Mutating a minibinder against an Acinetobacter winged helix-turn-helix protein

The target is a winged helix-turn-helix domain-containing protein from Acinetobacter.

Target sequence: MSNLMNPAHIEIFKRFMAVIKAVNSLRVATRSEINKIALPNLSSRSAQRYLSELVDEGYLRYIGNPRSEYRYFITDKARELFQSLLKSGGNDA

Starting binder sequence: SKFLGRYKTKRYDLLEEAKKTKDYDKALKKIEKLMKQLKKDSKEEKKEVKEEEIEEFEEDVKDLKNALSRGIGMVMMWKEEYEAEKKKKNQ

Backbone model:
Amino acid sequence: MSNLMNPAHIEIFKRFMAVIKAVNSLRVATRSEINKIALPNLSSRSAQRYLSELVDEGYLRYIGNPRSEYRYFITDKARELFQSLLKSGGNDA
Amino acid sequence: SKFLGRYKTKRYDLLEEAKKTKDYDKALKKIEKLMKQLKKDSKEEKKEVKEEEIEEFEEDVKDLKNALSRGIGMVMMWKEEYEAEKKKKNQ
Repeated sequence: MSNLMNPAHIEIFKRFMAVIKAVNSLRVATRSEINKIALPNLSSRSAQRYLSELVDEGYLRYIGNPRSEYRYFITDKARELFQSLLKSGGNDA
Repeated sequence: SKFLGRYKTKRYDLLEEAKKTKDYDKALKKIEKLMKQLKKDSKEEKKEVKEEEIEEFEEDVKDLKNALSRGIGMVMMWKEEYEAEKKKKNQ
């Protein structure tokens, strides 16, 4: 099992993981869906900025335009980097 | 933009290096050093920012600090997975 993470970064990383898991579970997720599931304490503006940062970092991509709500996907890079974390939905005997 | 872009590039390069070399302790030290440098350099860069743009600049710096913190978490997760995988192979 994982050891304790550096306390200064734990909450930031928990939020990050929650977003990655939510988008992966939905396969395709809107900002509203991600906001509700993983970012319940953020305004829509703050959630939008957060998702934009994850796109810049290469963990998410999106389709859509400014007039419609963007639809977010996990990138192949994120899948490779989070492989064991994202496989948690497998059956255990 | 130029200031923020340089730090975004440095972050990207450090994470790619960590993934390639698997020297996670070294990467953690480098990211922490980069966070300290960002704090110092942002204070100096702020002096060149127009008064009406200061709030947005500070918000962008905060976002970049948070991105570096996510990088630390990522590297720590990679380290734990690597060490756990080694344990399984030795059993």

Every structure here is predicted, and every binding outcome is inferred from those predictions, not measured.

The first mutant combines K8N and R11Y in binder helix 1, where K8 forms a salt bridge with target D56 and R11 rests against target E57. Should both be made, recognition of the target is predicted to deteriorate sharply. No reliable binding geometry emerges, perhaps because two positive charges facing an acidic patch are gone.

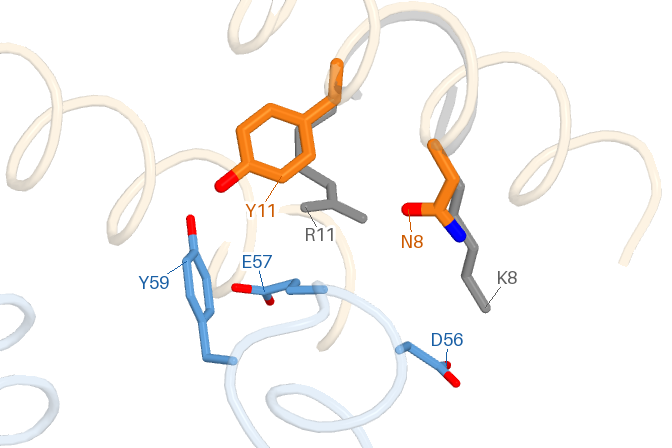
K8N and R11Y overlaid on the earlier pose near target D56, E57 and Y59, with old side chains gray, new ones orange and target residues blue. In every panel, a dashed line is a polar contact in that particular model; the text goes by what most predictions agree on, which may be fewer bonds.

N66Q lengthens a helix 3 amide that grazes target I12. The computed result is tighter binding. Q66 brushes target I12 and Y50, which explains little, though elsewhere binder R11 and K19 gain salt bridges to target E57 and E80 as other contacts lapse. This becomes the best design so far.

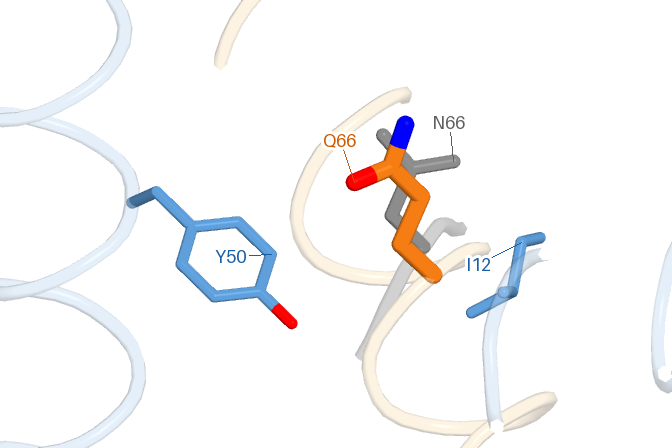
N66Q beside target I12 and Y50.

D63Y replaces a helix 3 aspartate that pairs with target R49 while lying against the like-charged target E53. With this mutation, the modelled complex seems far more loosely bound. The binder's placement becomes uncertain, suggesting that the lost salt bridge or added bulk outweighs any relief from repulsion.

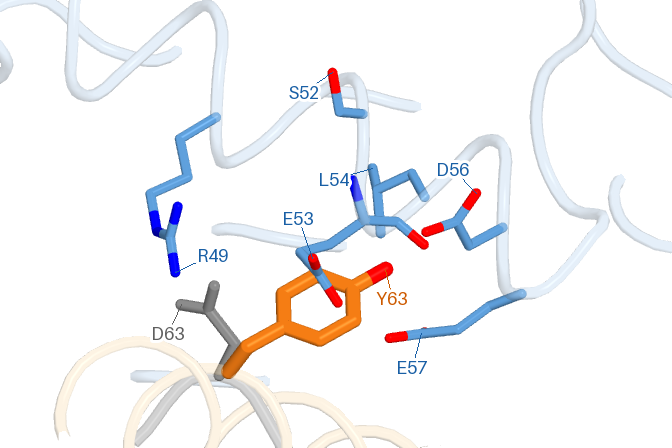
D63Y overlaid on the earlier pose near target R49 and E53.

G73F and M76W enlarge two helix 3 residues, a glycine just touching target F13 and a methionine resting on target L4. Our calculations indicate that the pair strongly disfavors complex formation. No dependable pose results. A ring may not fit where glycine was, although either mutation could be responsible.

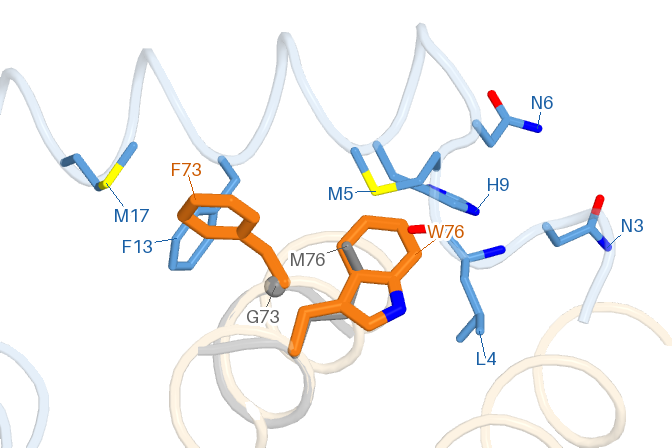
G73F and M76W overlaid on the earlier pose near target L4, M5 and F13.

In helix 3, M77W alters a methionine that leans on target F82. Should it be made, recognition is expected to deteriorate. W77 reaches target F13, F82 and L85 and hydrogen-bonds to the backbone of target L81, while binder K19 loses its salt bridge. The ring may fit less comfortably than flexible methionine despite its extra contacts.

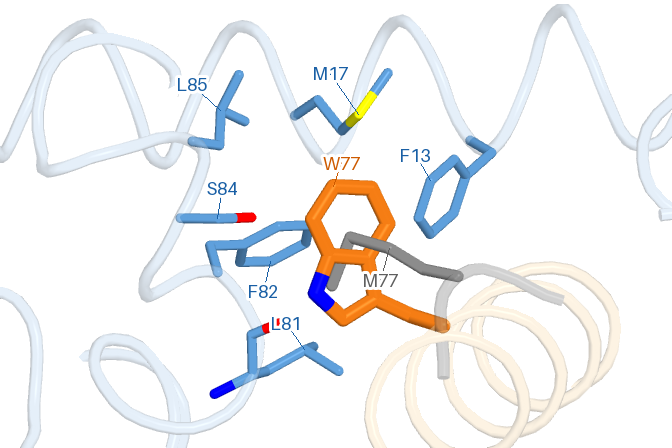
M77W among target F13, L81, F82 and L85.

The next mutant carries E59M and R70K in helix 3. E59 pairs with target R49, while R70 lies across target F16 and L54 and pairs with target E57. Computed binding is much weaker, and the binder cannot be placed reliably. Methionine lacks glutamate's charge and lysine lacks arginine's broad, flat tip, so either loss could matter.

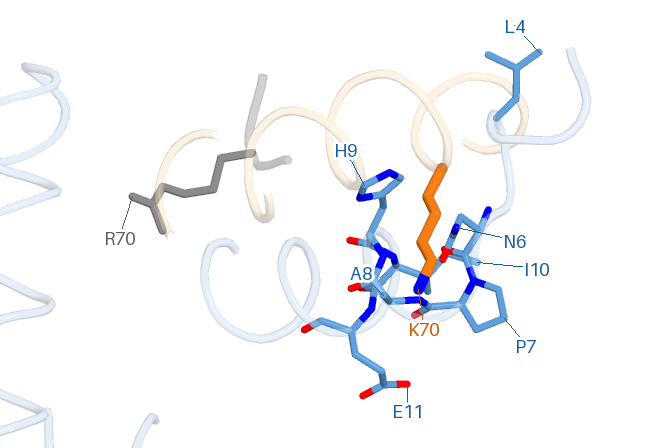
R70K overlaid on the earlier pose, with target N6, H9 and I10.

E56D and M77F change binder E56, which forms a salt bridge with target R49, and M77, the neighbor of target F82. With both, the predicted complex seems more loosely bound. D56 only skims target R45, and F77 meets target F13, F82 and L85. The shorter acid's lost bridge may be the cost, or the ring may suit the site as poorly as tryptophan.

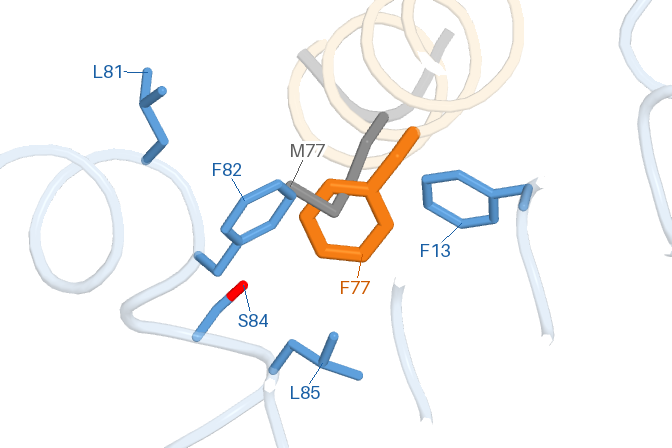
M77F among target F13, F82 and L85.

E32D shortens a helix 2 glutamate that touches target N3. Our calculations indicate that it is roughly neutral toward complex formation. D32 has no lasting target contact, so this interaction appears dispensable. The best design so far still carries only N66Q.

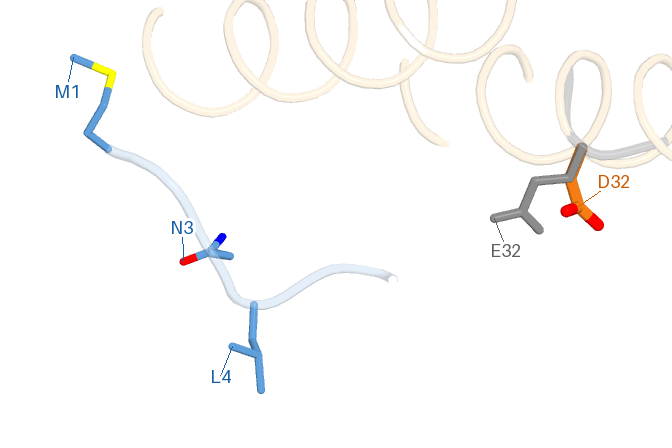
E32D near target M1, N3 and L4.

A67L and M74Q both fall in helix 3, where A67 sits against target E57 and M74 nestles among target F16, Y59 and L81. Should they be made, predicted recognition will deteriorate greatly. The pose is uncertain. Crowding by leucine and a polar amide in a hydrophobic patch are both plausible causes.

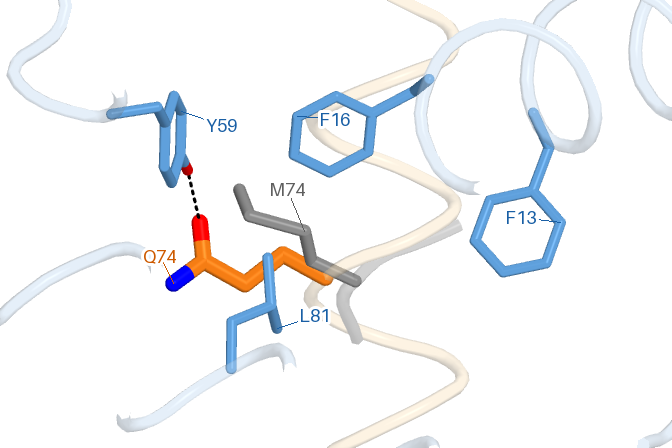
M74Q near target F13, F16, Y59 and L81.

R70Q removes the binder arginine that covers target F16 and L54 and bridges to target E57. Weaker binding is computed. The binder adopts a different pose, with Q70 against target R49 and Y50 and hydrogen-bonded to target E53. Arginine's combination of reach and charge probably helps hold the original arrangement.

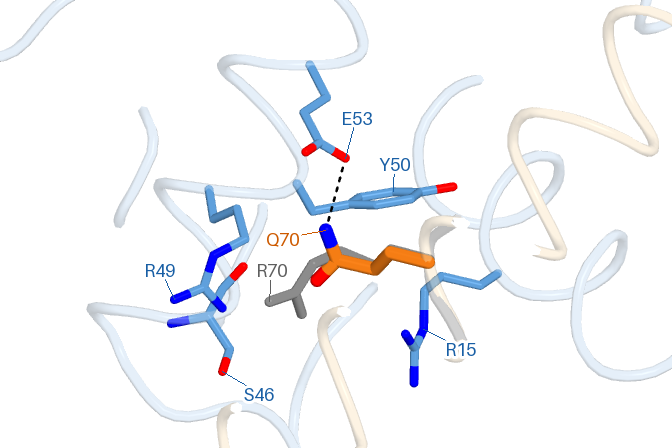
R70Q near target R49, Y50 and E53, with the old binder overlaid on the new pose.

R11I and M77N come together next. Binder R11 pairs with target E57, hydrogen-bonds to target Y59 and lies near the like-charged target K77, while binder M77 contacts target F82. With these mutations, the modelled complex seems much more loosely bound. I11 makes no steady contact and N77 scarcely reaches target L81, so both shorter side chains may contribute.

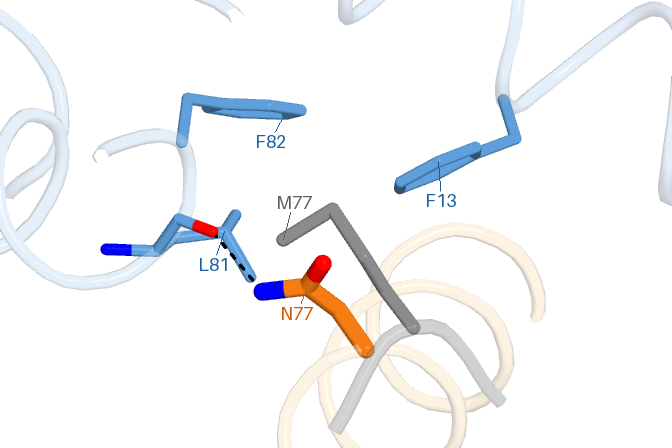
M77N near target F13, L81 and F82.

K19R and M76F alter the helix 1 lysine paired with target E80 and the helix 3 methionine on target L4. Our calculations indicate that they strongly favor complex formation. R19 keeps the salt bridge and adds contact with target L81, while F76 settles on target M5. Better nonpolar packing at either site could explain the gain. Both are carried forward in the best design so far.

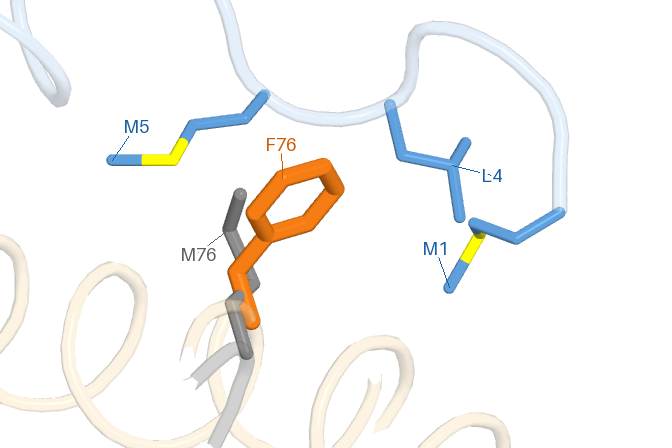
M76F beside target M1, L4 and M5.

A67V adds bulk to the binder alanine that now only grazes target E57. Should it be made, recognition is predicted to deteriorate severely. No trustworthy pose is found, as with the mutant containing A67L. Space here is probably tight, and valine also suits a helix less well than alanine.

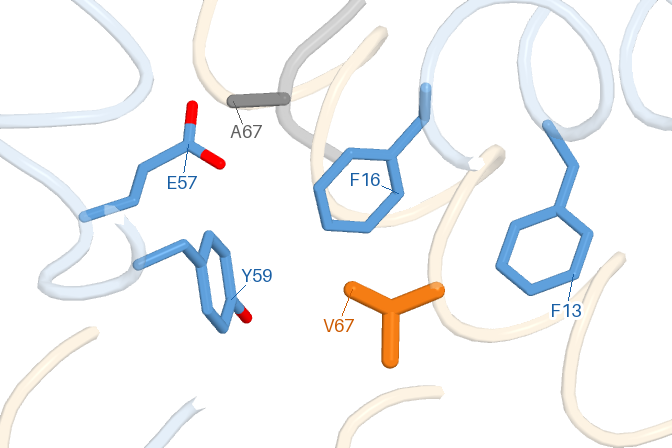
A67V overlaid on the earlier pose near target F16, E57 and Y59.

S69M replaces a helix 3 serine that hydrogen-bonds to target H9 and touches target I12. The computation gives far weaker binding. M69 contacts both residues but loses the hydrogen bond, and binder M35 leaves target H9. A small hydroxyl seems to serve this histidine better than a long nonpolar chain.

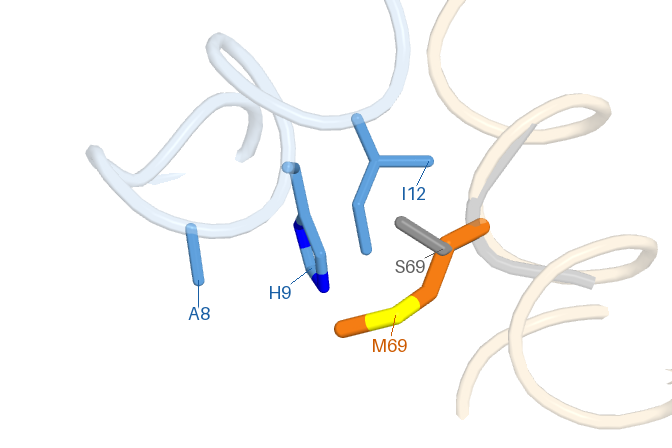
S69M beside target A8, H9 and I12.

R19Y exchanges the binder arginine that pairs with target E80 and rests on target L81. With tyrosine, the predicted complex seems more tightly bound. Y19 lies against both residues, and binder E81 gains contact with target S84. Covering this surface may matter more than matching its charge. This mutant becomes the best design so far.

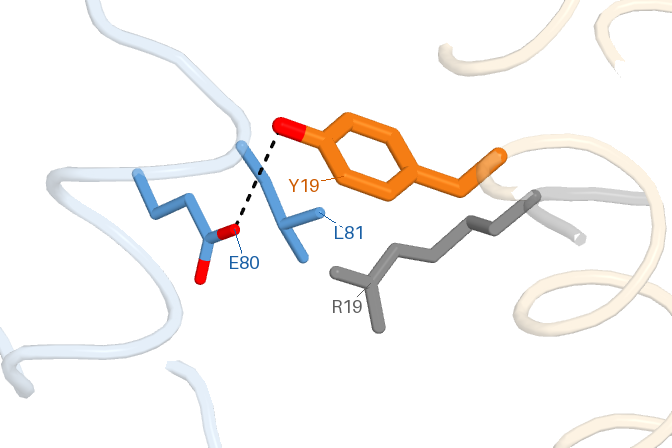
R19Y beside target E80 and L81.

M35L changes a helix 2 methionine lying against target H9. Our calculations indicate little effect on complex formation. L35 hardly reaches the histidine, but binder E32 gains a hydrogen bond to it and binder M74 gains contact with target L81, which may compensate. M35 is retained.

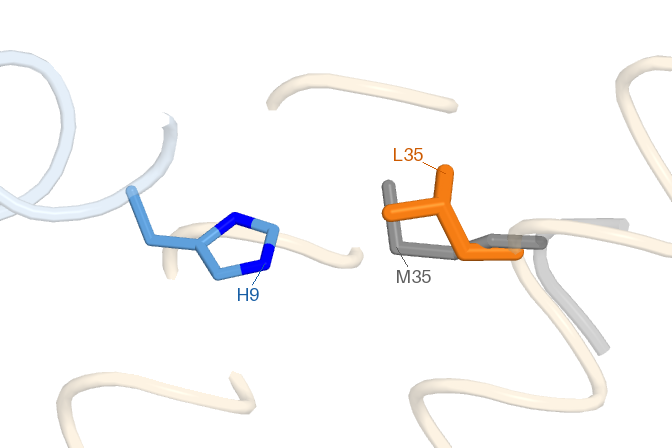
M35L beside target H9.

M35K and F76K place lysines where binder M35 meets target H9 and binder F76 covers target L4 and M5. Should both be made, recognition is expected to fall steeply. The binder finds no convincing position, plausibly because charged side chains are costly to bury in place of nonpolar ones.

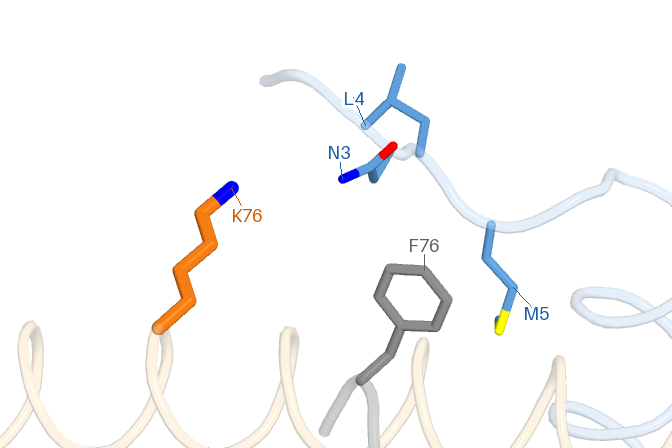
F76K overlaid on the earlier pose near target N3, L4 and M5.

I72R replaces a helix 3 isoleucine set against target M5 and H9. Computed binding is far weaker. R72 only brushes target H9, the pose shifts, and binder M77 loses contact with target F13. The long, charged side chain probably cannot reproduce isoleucine's compact hydrophobic fit.

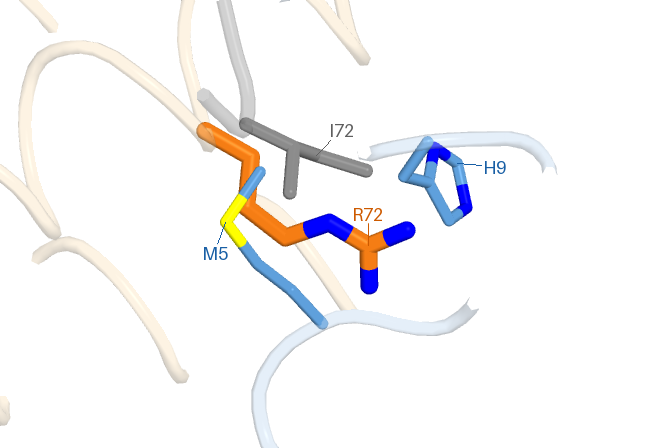
I72R near target M5 and H9.

The best design overall carries K19Y, N66Q and M76F, and is predicted to bind far better than the starting design.

Final binder sequence: SKFLGRYKTKRYDLLEEAYKTKDYDKALKKIEKLMKQLKKDSKEEKKEVKEEEIEEFEEDVKDLKQALSRGIGMVFMWKEEYEAEKKKKNQ

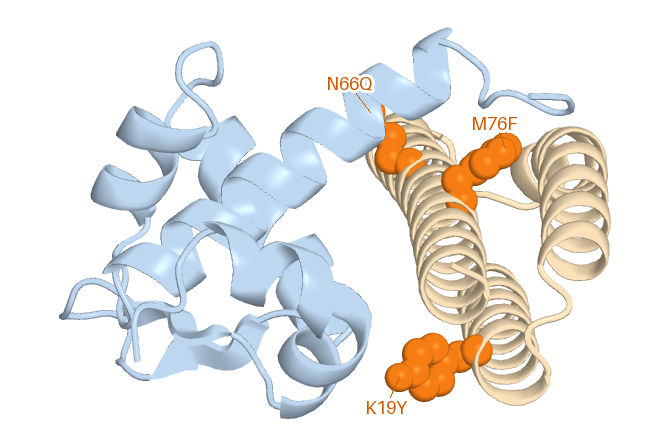
The final complex, with the target pale blue, the binder pale orange and side chains that differ from the start as orange spheres.

The predictions favor a binder whose helix 3 presents a hydrophobic face: I72 against target M5 and H9, M74 against target F16, Y59 and F82, F76 against target L4 and M5, M77 against target F13 and F82, and W78 against target L81. They also prefer glutamine at binder position 66, and tyrosine at 19 to cover target E80 and L81.

Around that face they favor matched polar groups. Binder E59, D60 and D63 meet target R49, binder S69 hydrogen-bonds to target H9, and binder K8 and R11 face target D56 and E57. Binder R70 supplies both packing and a salt bridge to target E57.

Binder positions 32 and 35 tolerate conservative changes. The predictions argue against added bulk at 63, 67 and 69, glutamine at 70, arginine at 72 and tryptophan at 77. Less certainly, since the evidence comes from double mutants, they discourage enlarging G73 or putting polar side chains at 74, 76 and 77.